# Designing a minibinder for ribosomal protein bS16

This site on the bacterial small ribosomal subunit protein bS16 poses a problem of mixed chemistry. Flexible, positively charged arginines and lysines sit alongside tyrosines, aliphatic side chains and exposed backbone. A binder has to cover the nonpolar surface without burying polar groups that lack partners.

Target sequence: MAVKLRLRRLGRKKRPFYRIIATDSRAPRDGRFIEEIGHYNPLTHPETVSVQEDRALYWLGVGATPSKTVRNILSRQGIILKFDLKKQGVAEEKITEELRKWEVLQIERAKRLEAKKESERERRKKAKQESAKAETAGEVEKTAAAQPETAVKSETPAEKPEAPAAETSDENK

Starting binder, 63 residues: DSEFEYEFYRFMEKLGFIYEGLLEEGDYSREEVIRFMLEDFLALYPEYDREYVLEKIKKVLRR

In silico complex, binder last:
């Protein structure tokens, strides 16, 4: 029978926690597993991800099927990229270089996202303070409109028609 | 409540792929995944009312 890589949730706790396990596809969901290859705690900042790369690569190499959730986690860790390069027969030196390039891009992307979150947080705090002084008015509709919570396409505040001093170039993003 | 909506939106942006994946995989029932979402959110933001958050989660998962 096939081996699957699955995400298993720990029971109810103050600190919810997910394990990444290799298990026989016939095994019960909560039954014994072959090996724990990592864990994922998305509730920390930054999120705590621990994946034994060598074990993940081993299971992928023998044909284990990662669940969609586990594959996403492995992809975010660069493990899927590494596996694909190894499978193509790419030289180890080039694999290392490609992973390094990929990692730099992830760091830059994370920095940009954090800067946007900090900026949005500051503006929401200001709007909240001004609303409290001026009695609950304001732009809270951006998040109170039910659909935006499901279709957040706007990244932003670049759409301030009021002050040209806010010339962000993120309209194109 | 605009602060709740923002925090819930960020929560789903960060963690939504886990819940969507678990629902598609079928290992956990819909009710179990709703419970995970509720527990995870309240672990991050314990100040919010459980029933209020639960209703939001059900609304987001409704078709």
């Amino acid at each position: 029978m096939a081996v699957k890589l699955r995400l298993r949730r720990l029971g109810r706790k103050k600190r919810p926690f997910y394990r990444i396990i290799a298990t026989d596809s016939r095994a019960p969901r909560d039954g014994r597993f072959i090996e724990e290859i990592g864990h994922y705690n998305p509730l920390t900042h930054p999120e705590t991800v621990s994946v034994q790369e060598d074990r993940a690569l081993y299971w992928l190499g023998v044909g284990a099927t990662p669940s969609k959730t586990v594959r996403n986690i492995l992809s975010r860790q660069g493990i899927i990229l590494k596996f694909d390069l190894k499978k193509q027969g790419v030289a180890e030196e080039k694999i290392t270089e490609e992973l390094r390039k990929w990692e730099v891009l992830q760091i830059e992307r994370a920095k940009r996202l954090e800067a946007k979150k900090e900026s949005e947080r500051e503006r929401r705090k200001k709007a909240k303070q001004e609303s409290a002084k001026a009695e609950t008015a304001g732009e809270v509709e951006k998040t109170a409109a039910a659909q935006p919570e499901t279709a957040v396409k706007s990244e932003t505040p670049a759409e301030k028609p009021e002050a040209p001093a806010a010339e962000t170039s993120d309209e194109n993003k | 409540d605009s602060e709740f909506e923002y925090e819930f939106y960020r929560f789903m942006e960060k963690l939504g792929f886990i819940y969507e994946g678990l629902l598609e995989e079928g290992d956990y029932s819909r009710e179990e995944v709703i419970r995970f979402m509720l527990e995870d959110f309240l672990a991050l933001y314990p100040e919010y009312d459980r029933e209020y958050v639960l209703e939001k989660i059900k609304k987001v998962l409704r078709r």

Every structure here, and every gain, loss or tie, is computed rather than measured. Each mutant is built on the incumbent, the best design so far, and compared with it.

## The binding face and its margins

In simulations of the complex, the mutant with Ile18Trp, Asp27Trp, Phe36Glu and Leu44Tyr is predicted to bind about as favorably as the starting design. The pose shifts, and binder Trp18 reaches target Leu7, Val49 and Ile73 while leaving Pro42 and Thr69. Binder Trp27 gives up a salt bridge to target Arg6, while binder Glu36 forms one with target Arg9. Gains and losses may cancel, and the swaps are dropped, as in every tie.

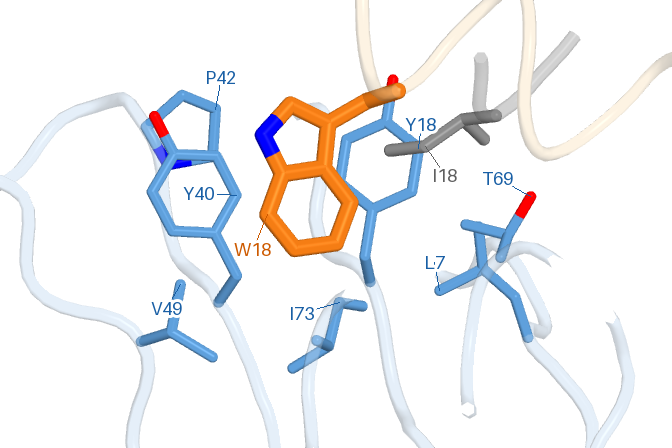
Ile18Trp near target Leu7, Tyr18, Tyr40 and Ile73, with the old side chain gray, the new one orange and target residues blue. Each close-up shows one of several predicted models, with close polar atoms joined by dashes; the discussion ignores those that don't recur across predictions.

When Glu3Gln, Glu5Asp and Ala43Gln are introduced, predicted binding is essentially unchanged. Binder position 3 loses its salt bridge to target Lys128, perhaps offset by binder Gln43 settling against target Pro16 and Leu43. Binder position 5 stays unengaged.

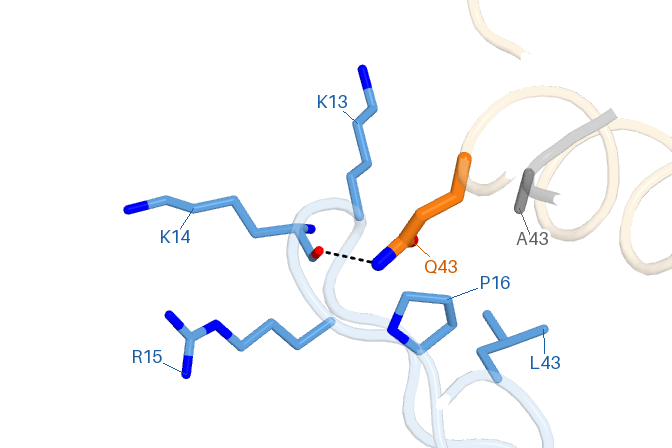
Ala43Gln near target Lys14, Pro16 and Leu43.

Arg35Glu is worth a look, because it reverses a charge without moving predicted binding. Neither side chain at this helix 2 position holds a contact with the target, which probably explains the indifference.

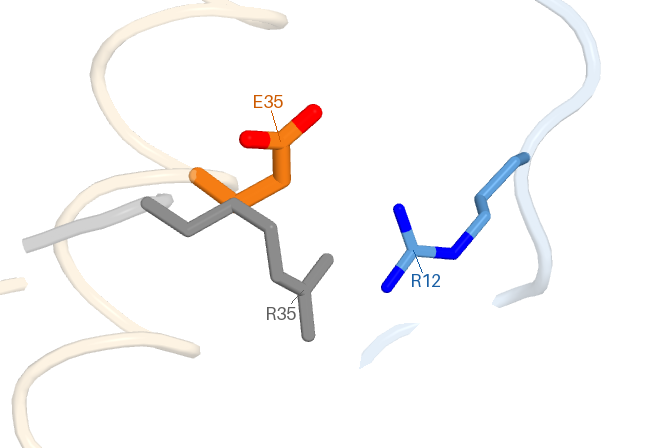
Arg35Glu, shown with target Arg12.

The mutant combining Arg10Tyr, Glu32Tyr, Arg35Asp and Asp40Arg is expected to be far less able to bind. Its placement is uncertain, so its contacts cannot be read. In the incumbent, binder Glu32 and Asp40 pair with target Arg29 and Arg9 respectively; removing both acids and putting a positive charge near that Arg9 is a plausible cause.

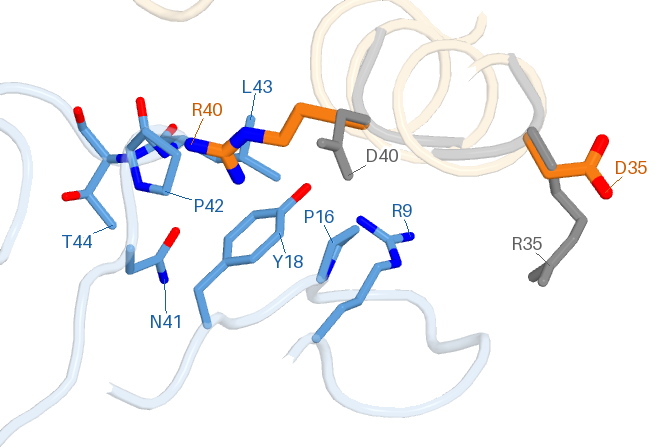
Asp40Arg and Arg35Asp, overlaid on the earlier pose, with target Arg9, Tyr18 and Leu43.

## Helix 1 and the surface around target Thr69

In simulations, the Arg10Asn, Phe17Trp, Glu25Gln and Asp40Ala mutant has about the same computed binding as the incumbent. Binder Trp17 adds contact with target Tyr40 and Thr69, and binder Asn10 removes a positive charge beside target Lys117. Binder Gln25 loses the hydrogen bonds to target Lys68 and Thr69 but bonds to target Ser67 and the Leu7 backbone. Binder Ala40 forfeits polar links to target Arg9 and Tyr18.

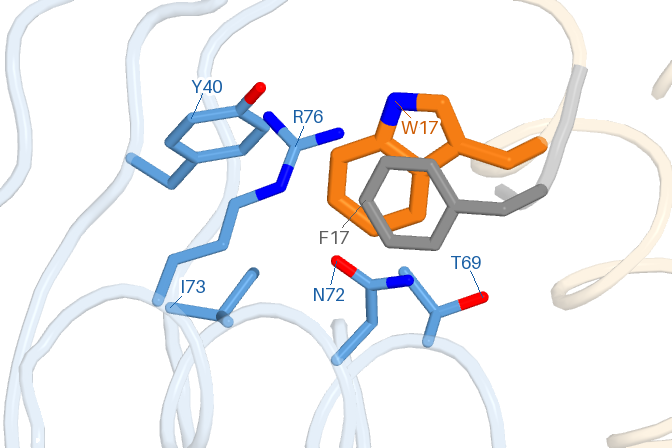
Phe17Trp among target Tyr40, Thr69, Asn72, Ile73 and Arg76.

With Glu25Leu, Asp27Trp and Tyr28Lys introduced, predicted binding is greatly weakened, and no reliable pose emerges. Leucine cannot reproduce the hydrogen bonds from binder Glu25 to target Ser67, Lys68 and Thr69. The binder's loop also loses an acid and gains a base near target Arg6 and Arg29, which may add repulsion.

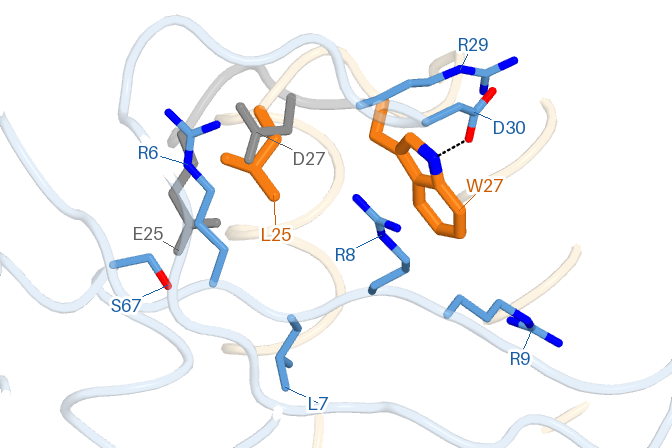
Asp27Trp and Glu25Leu with target Arg6, Arg29 and Ser67.

Glu24Asp, Glu25Ile and Val60Leu deserve attention because together they impair modelled binding. The shorter binder Asp24 loses the salt bridge to target Lys68, and binder Ile25 only grazes target Ser67. These lost polar contacts are the likely cause, since binder position 60, on helix 3, has no lasting contact either way.

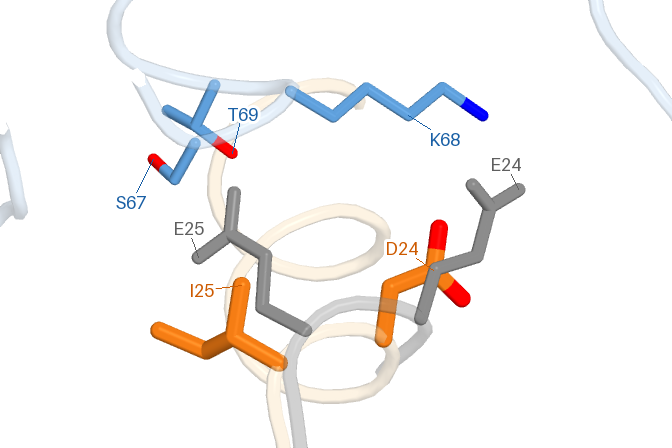
Glu25Ile and Glu24Asp beside target Ser67, Lys68 and Thr69.

The Arg10Asn, Phe17Trp and Leu44Phe mutant is predicted to be better able to bind, and it becomes the incumbent. The larger ring of binder Trp17 again extends to target Tyr40 and Thr69 while keeping Asn72, Ile73 and Arg76. Binder Phe44 lies against target Leu43, as the leucine did. The first two swaps appeared in an earlier tie, so perhaps Phe44 helps, or keeping binder Glu25 and Asp40 lets their benefit show.

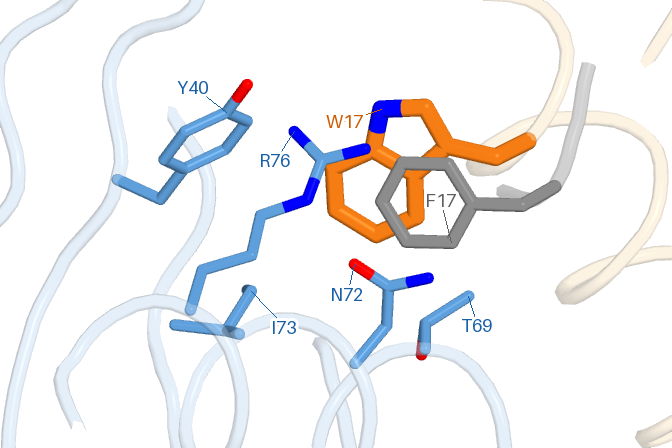
Phe17Trp with target Tyr40, Thr69, Asn72, Ile73 and Arg76.

From simulations, the Glu3Asp, Glu25Asn and Phe36Leu mutant is expected to bind far less favorably than the new incumbent. Binder Asp3 loses salt bridges to target Arg124 and Lys128, and binder Asn25 loses the hydrogen bonds around target Thr69. Both side chains seem too short for their partners. Binder Leu36 still touches target Arg9.

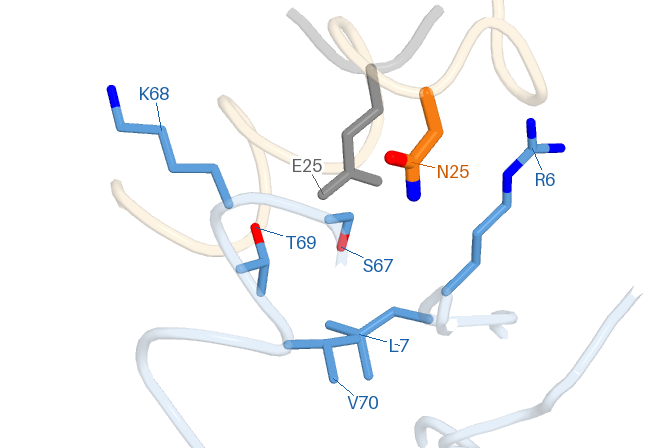
Glu25Asn near target Arg6, Ser67, Lys68 and Thr69.

## Around target Tyr40, Pro42 and Leu43

When Leu15Phe enters the incumbent, computed binding stays about the same. Either side chain rests on target Pro42. Nearby changes may balance out: binder Lys14, for example, trades a hydrogen bond to the target Pro42 backbone for a salt bridge with target Glu47.

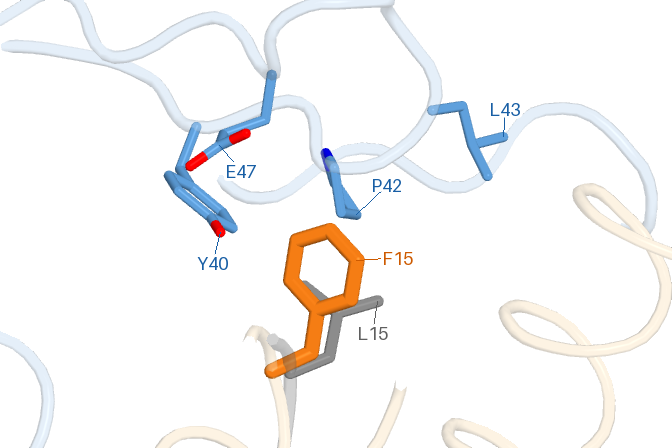
Leu15Phe near target Tyr40, Pro42, Leu43 and Glu47.

Ser2Arg, Ile18Tyr, Glu25Asn and Glu32Pro merit a look because together they sharply impair predicted binding. Without a trustworthy pose, contacts cannot identify the cause. Suspects include the shortened binder position 25 and a proline in helix 2, which removes an acid paired with target Arg29 and may distort the helix.

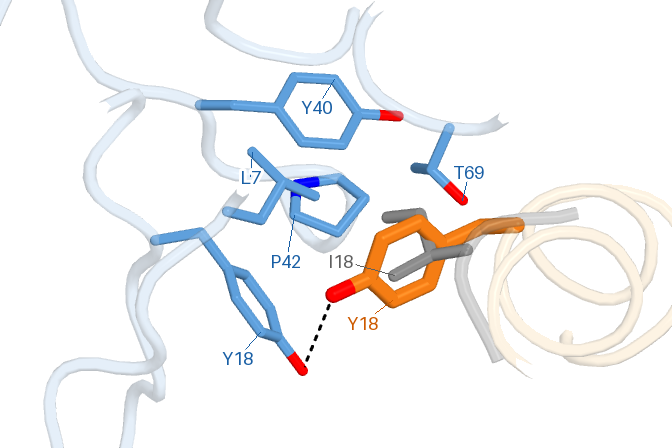
Binder swap Ile18Tyr with the target's Tyr18, Tyr40 and Pro42.

Ala43His is expected to leave the binder better able to bind, and it is carried forward. On helix 2, alanine only brushes target Leu43, whereas histidine sits against it, and binder Asp40 now touches it too. This swap stands alone, so it earns the credit, probably by covering that leucine more fully.

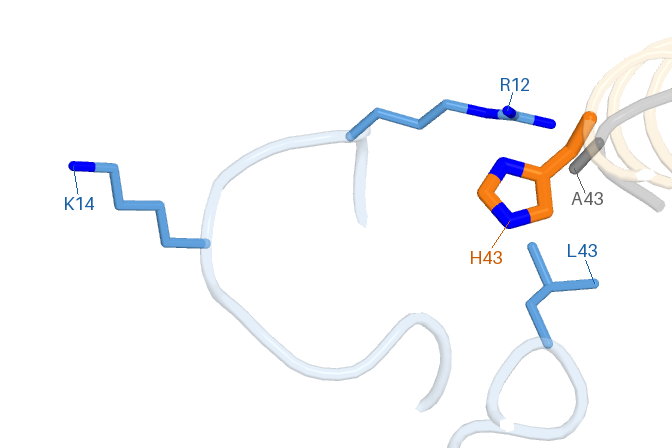
Ala43His near target Arg12, Lys14 and Leu43.

## Along the length of helix 1

In simulations, the Tyr6Phe, Ile18Leu, Asp40Ala and Lys59Arg mutant is predicted to bind more favorably than the incumbent, which it replaces. Binder Phe6 lies along target Glu120, Arg121 and Arg124, whose side-chain carbons can support a ring; tyrosine met only the last of these. Binder Leu18 keeps target Tyr40 and Pro42, binder Ala40 gives up the salt bridge to target Arg9, and binder Arg59 has no stable partner. The broader contact at position 6 is a plausible source of the gain, but it is not isolated.

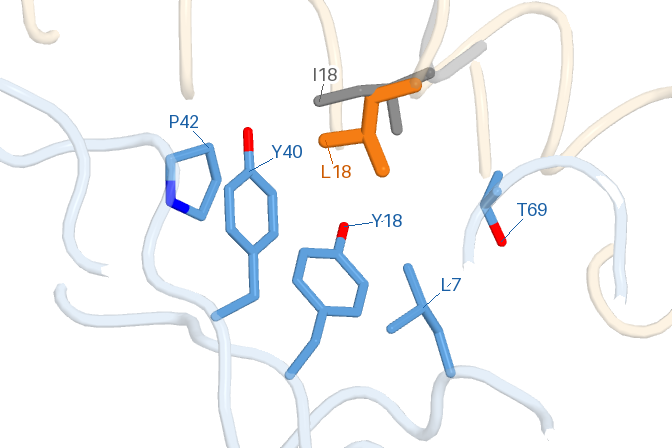
Ile18Leu among target Tyr18, Tyr40, Pro42 and Thr69.

When Trp17Ser, Phe36Trp and His43Tyr are introduced, predicted binding weakens. Binder Ser17 scarcely reaches the surface that tryptophan covered, which is the likeliest cause. The new rings keep their neighbors, though binder position 43 loses a hydrogen bond to the target Leu43 backbone and binder Glu39 loses its salt bridge to target Arg9.

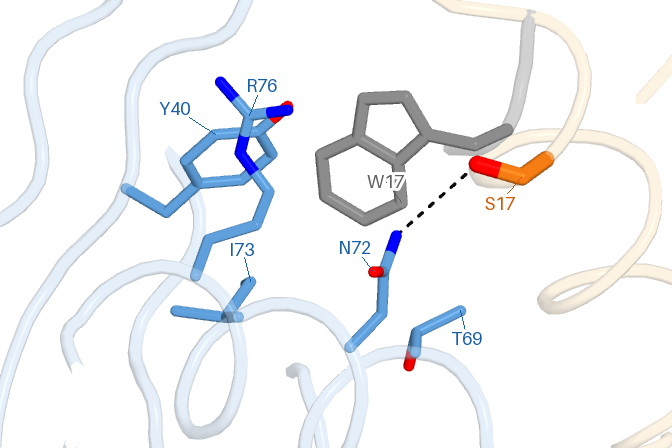
Trp17Ser facing target Tyr40, Thr69, Asn72, Ile73 and Arg76.

Glu13Ser, Lys14His and Leu22Glu are instructive because together they impair computed binding. Binder His14 gains a hydrogen bond to target Glu47, but binder Ser13 loses target Leu113. Binder Glu22 leaves target Thr69 and puts a charge against target Tyr18, where shedding water may be costly.

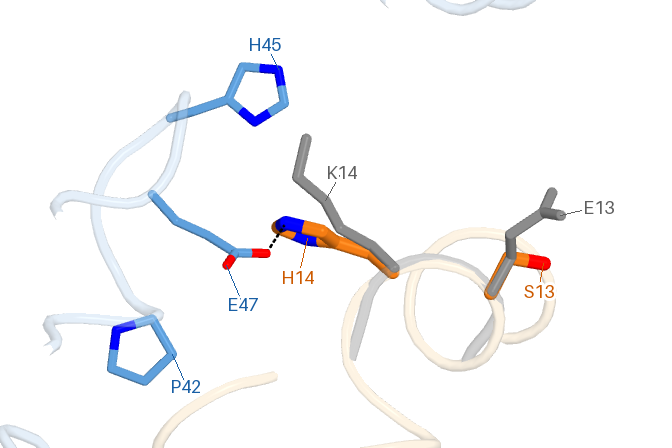
Lys14His and Glu13Ser with target Pro42, His45 and Glu47, the old binder overlaid on the new pose.

Leu18Gln is predicted to leave the binder less able to bind. Glutamine keeps contact with target Tyr40 and Pro42 and even adds a hydrogen bond to target Tyr18, so contacts alone do not explain the loss. Burying an amide here may cost more than that bond repays.

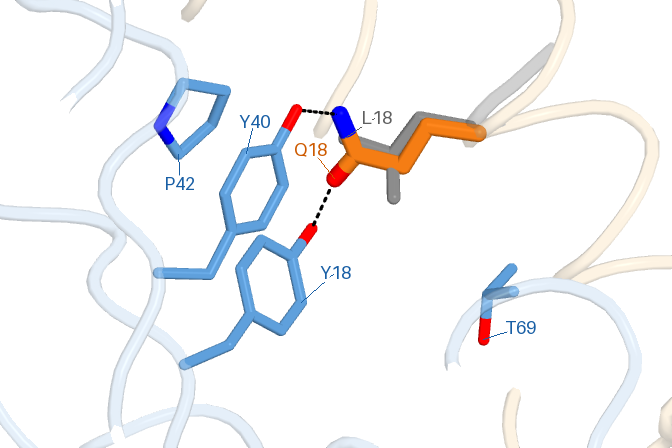
Leu18Gln with target Tyr18, Tyr40 and Pro42, the old binder overlaid on the new pose.

## The whole interface

The best design carries Tyr6Phe, Arg10Asn, Phe17Trp, Ile18Leu, Asp40Ala, Ala43His, Leu44Phe and Lys59Arg. It is predicted to bind far better than the start, with a confidently modelled interface.

Final sequence: DSEFEFEFYNFMEKLGWLYEGLLEEGDYSREEVIRFMLEAFLHFYPEYDREYVLEKIKRVLRR

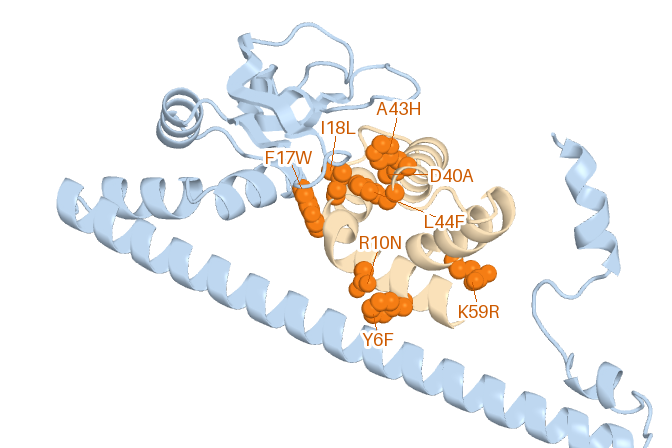
The final complex, with the target pale blue, the binder pale orange and side chains that differ from the start as orange spheres.

The predictions favor a nonpolar center on binder helix 1: a large aromatic at position 17 spanning target Tyr40 and Ile73, and leucines at binder positions 18 and 22. They also favor histidine at binder position 43 against target Leu43. Binder Phe6, Asn10 and Phe44 belong to improved designs, though their individual contributions are unknown.

Around that center, the favored design keeps glutamate at binder position 25, long enough to hydrogen bond with target Ser67, Thr69 and the adjoining backbone. Glutamine is tolerated in one combination, whereas every mutant with leucine, isoleucine or asparagine there fares worse, always alongside other swaps. Acids at binder positions 3, 24, 27, 32 and 39 pair with target Lys128, Lys68, Arg6, Arg29 and Arg9 respectively, while the acid at binder position 40 appears dispensable.

The predictions argue against glutamine at binder position 18 and, less directly, against shrinking position 17, charging position 22, shortening the paired glutamates or adding positive charge opposite the target's arginines.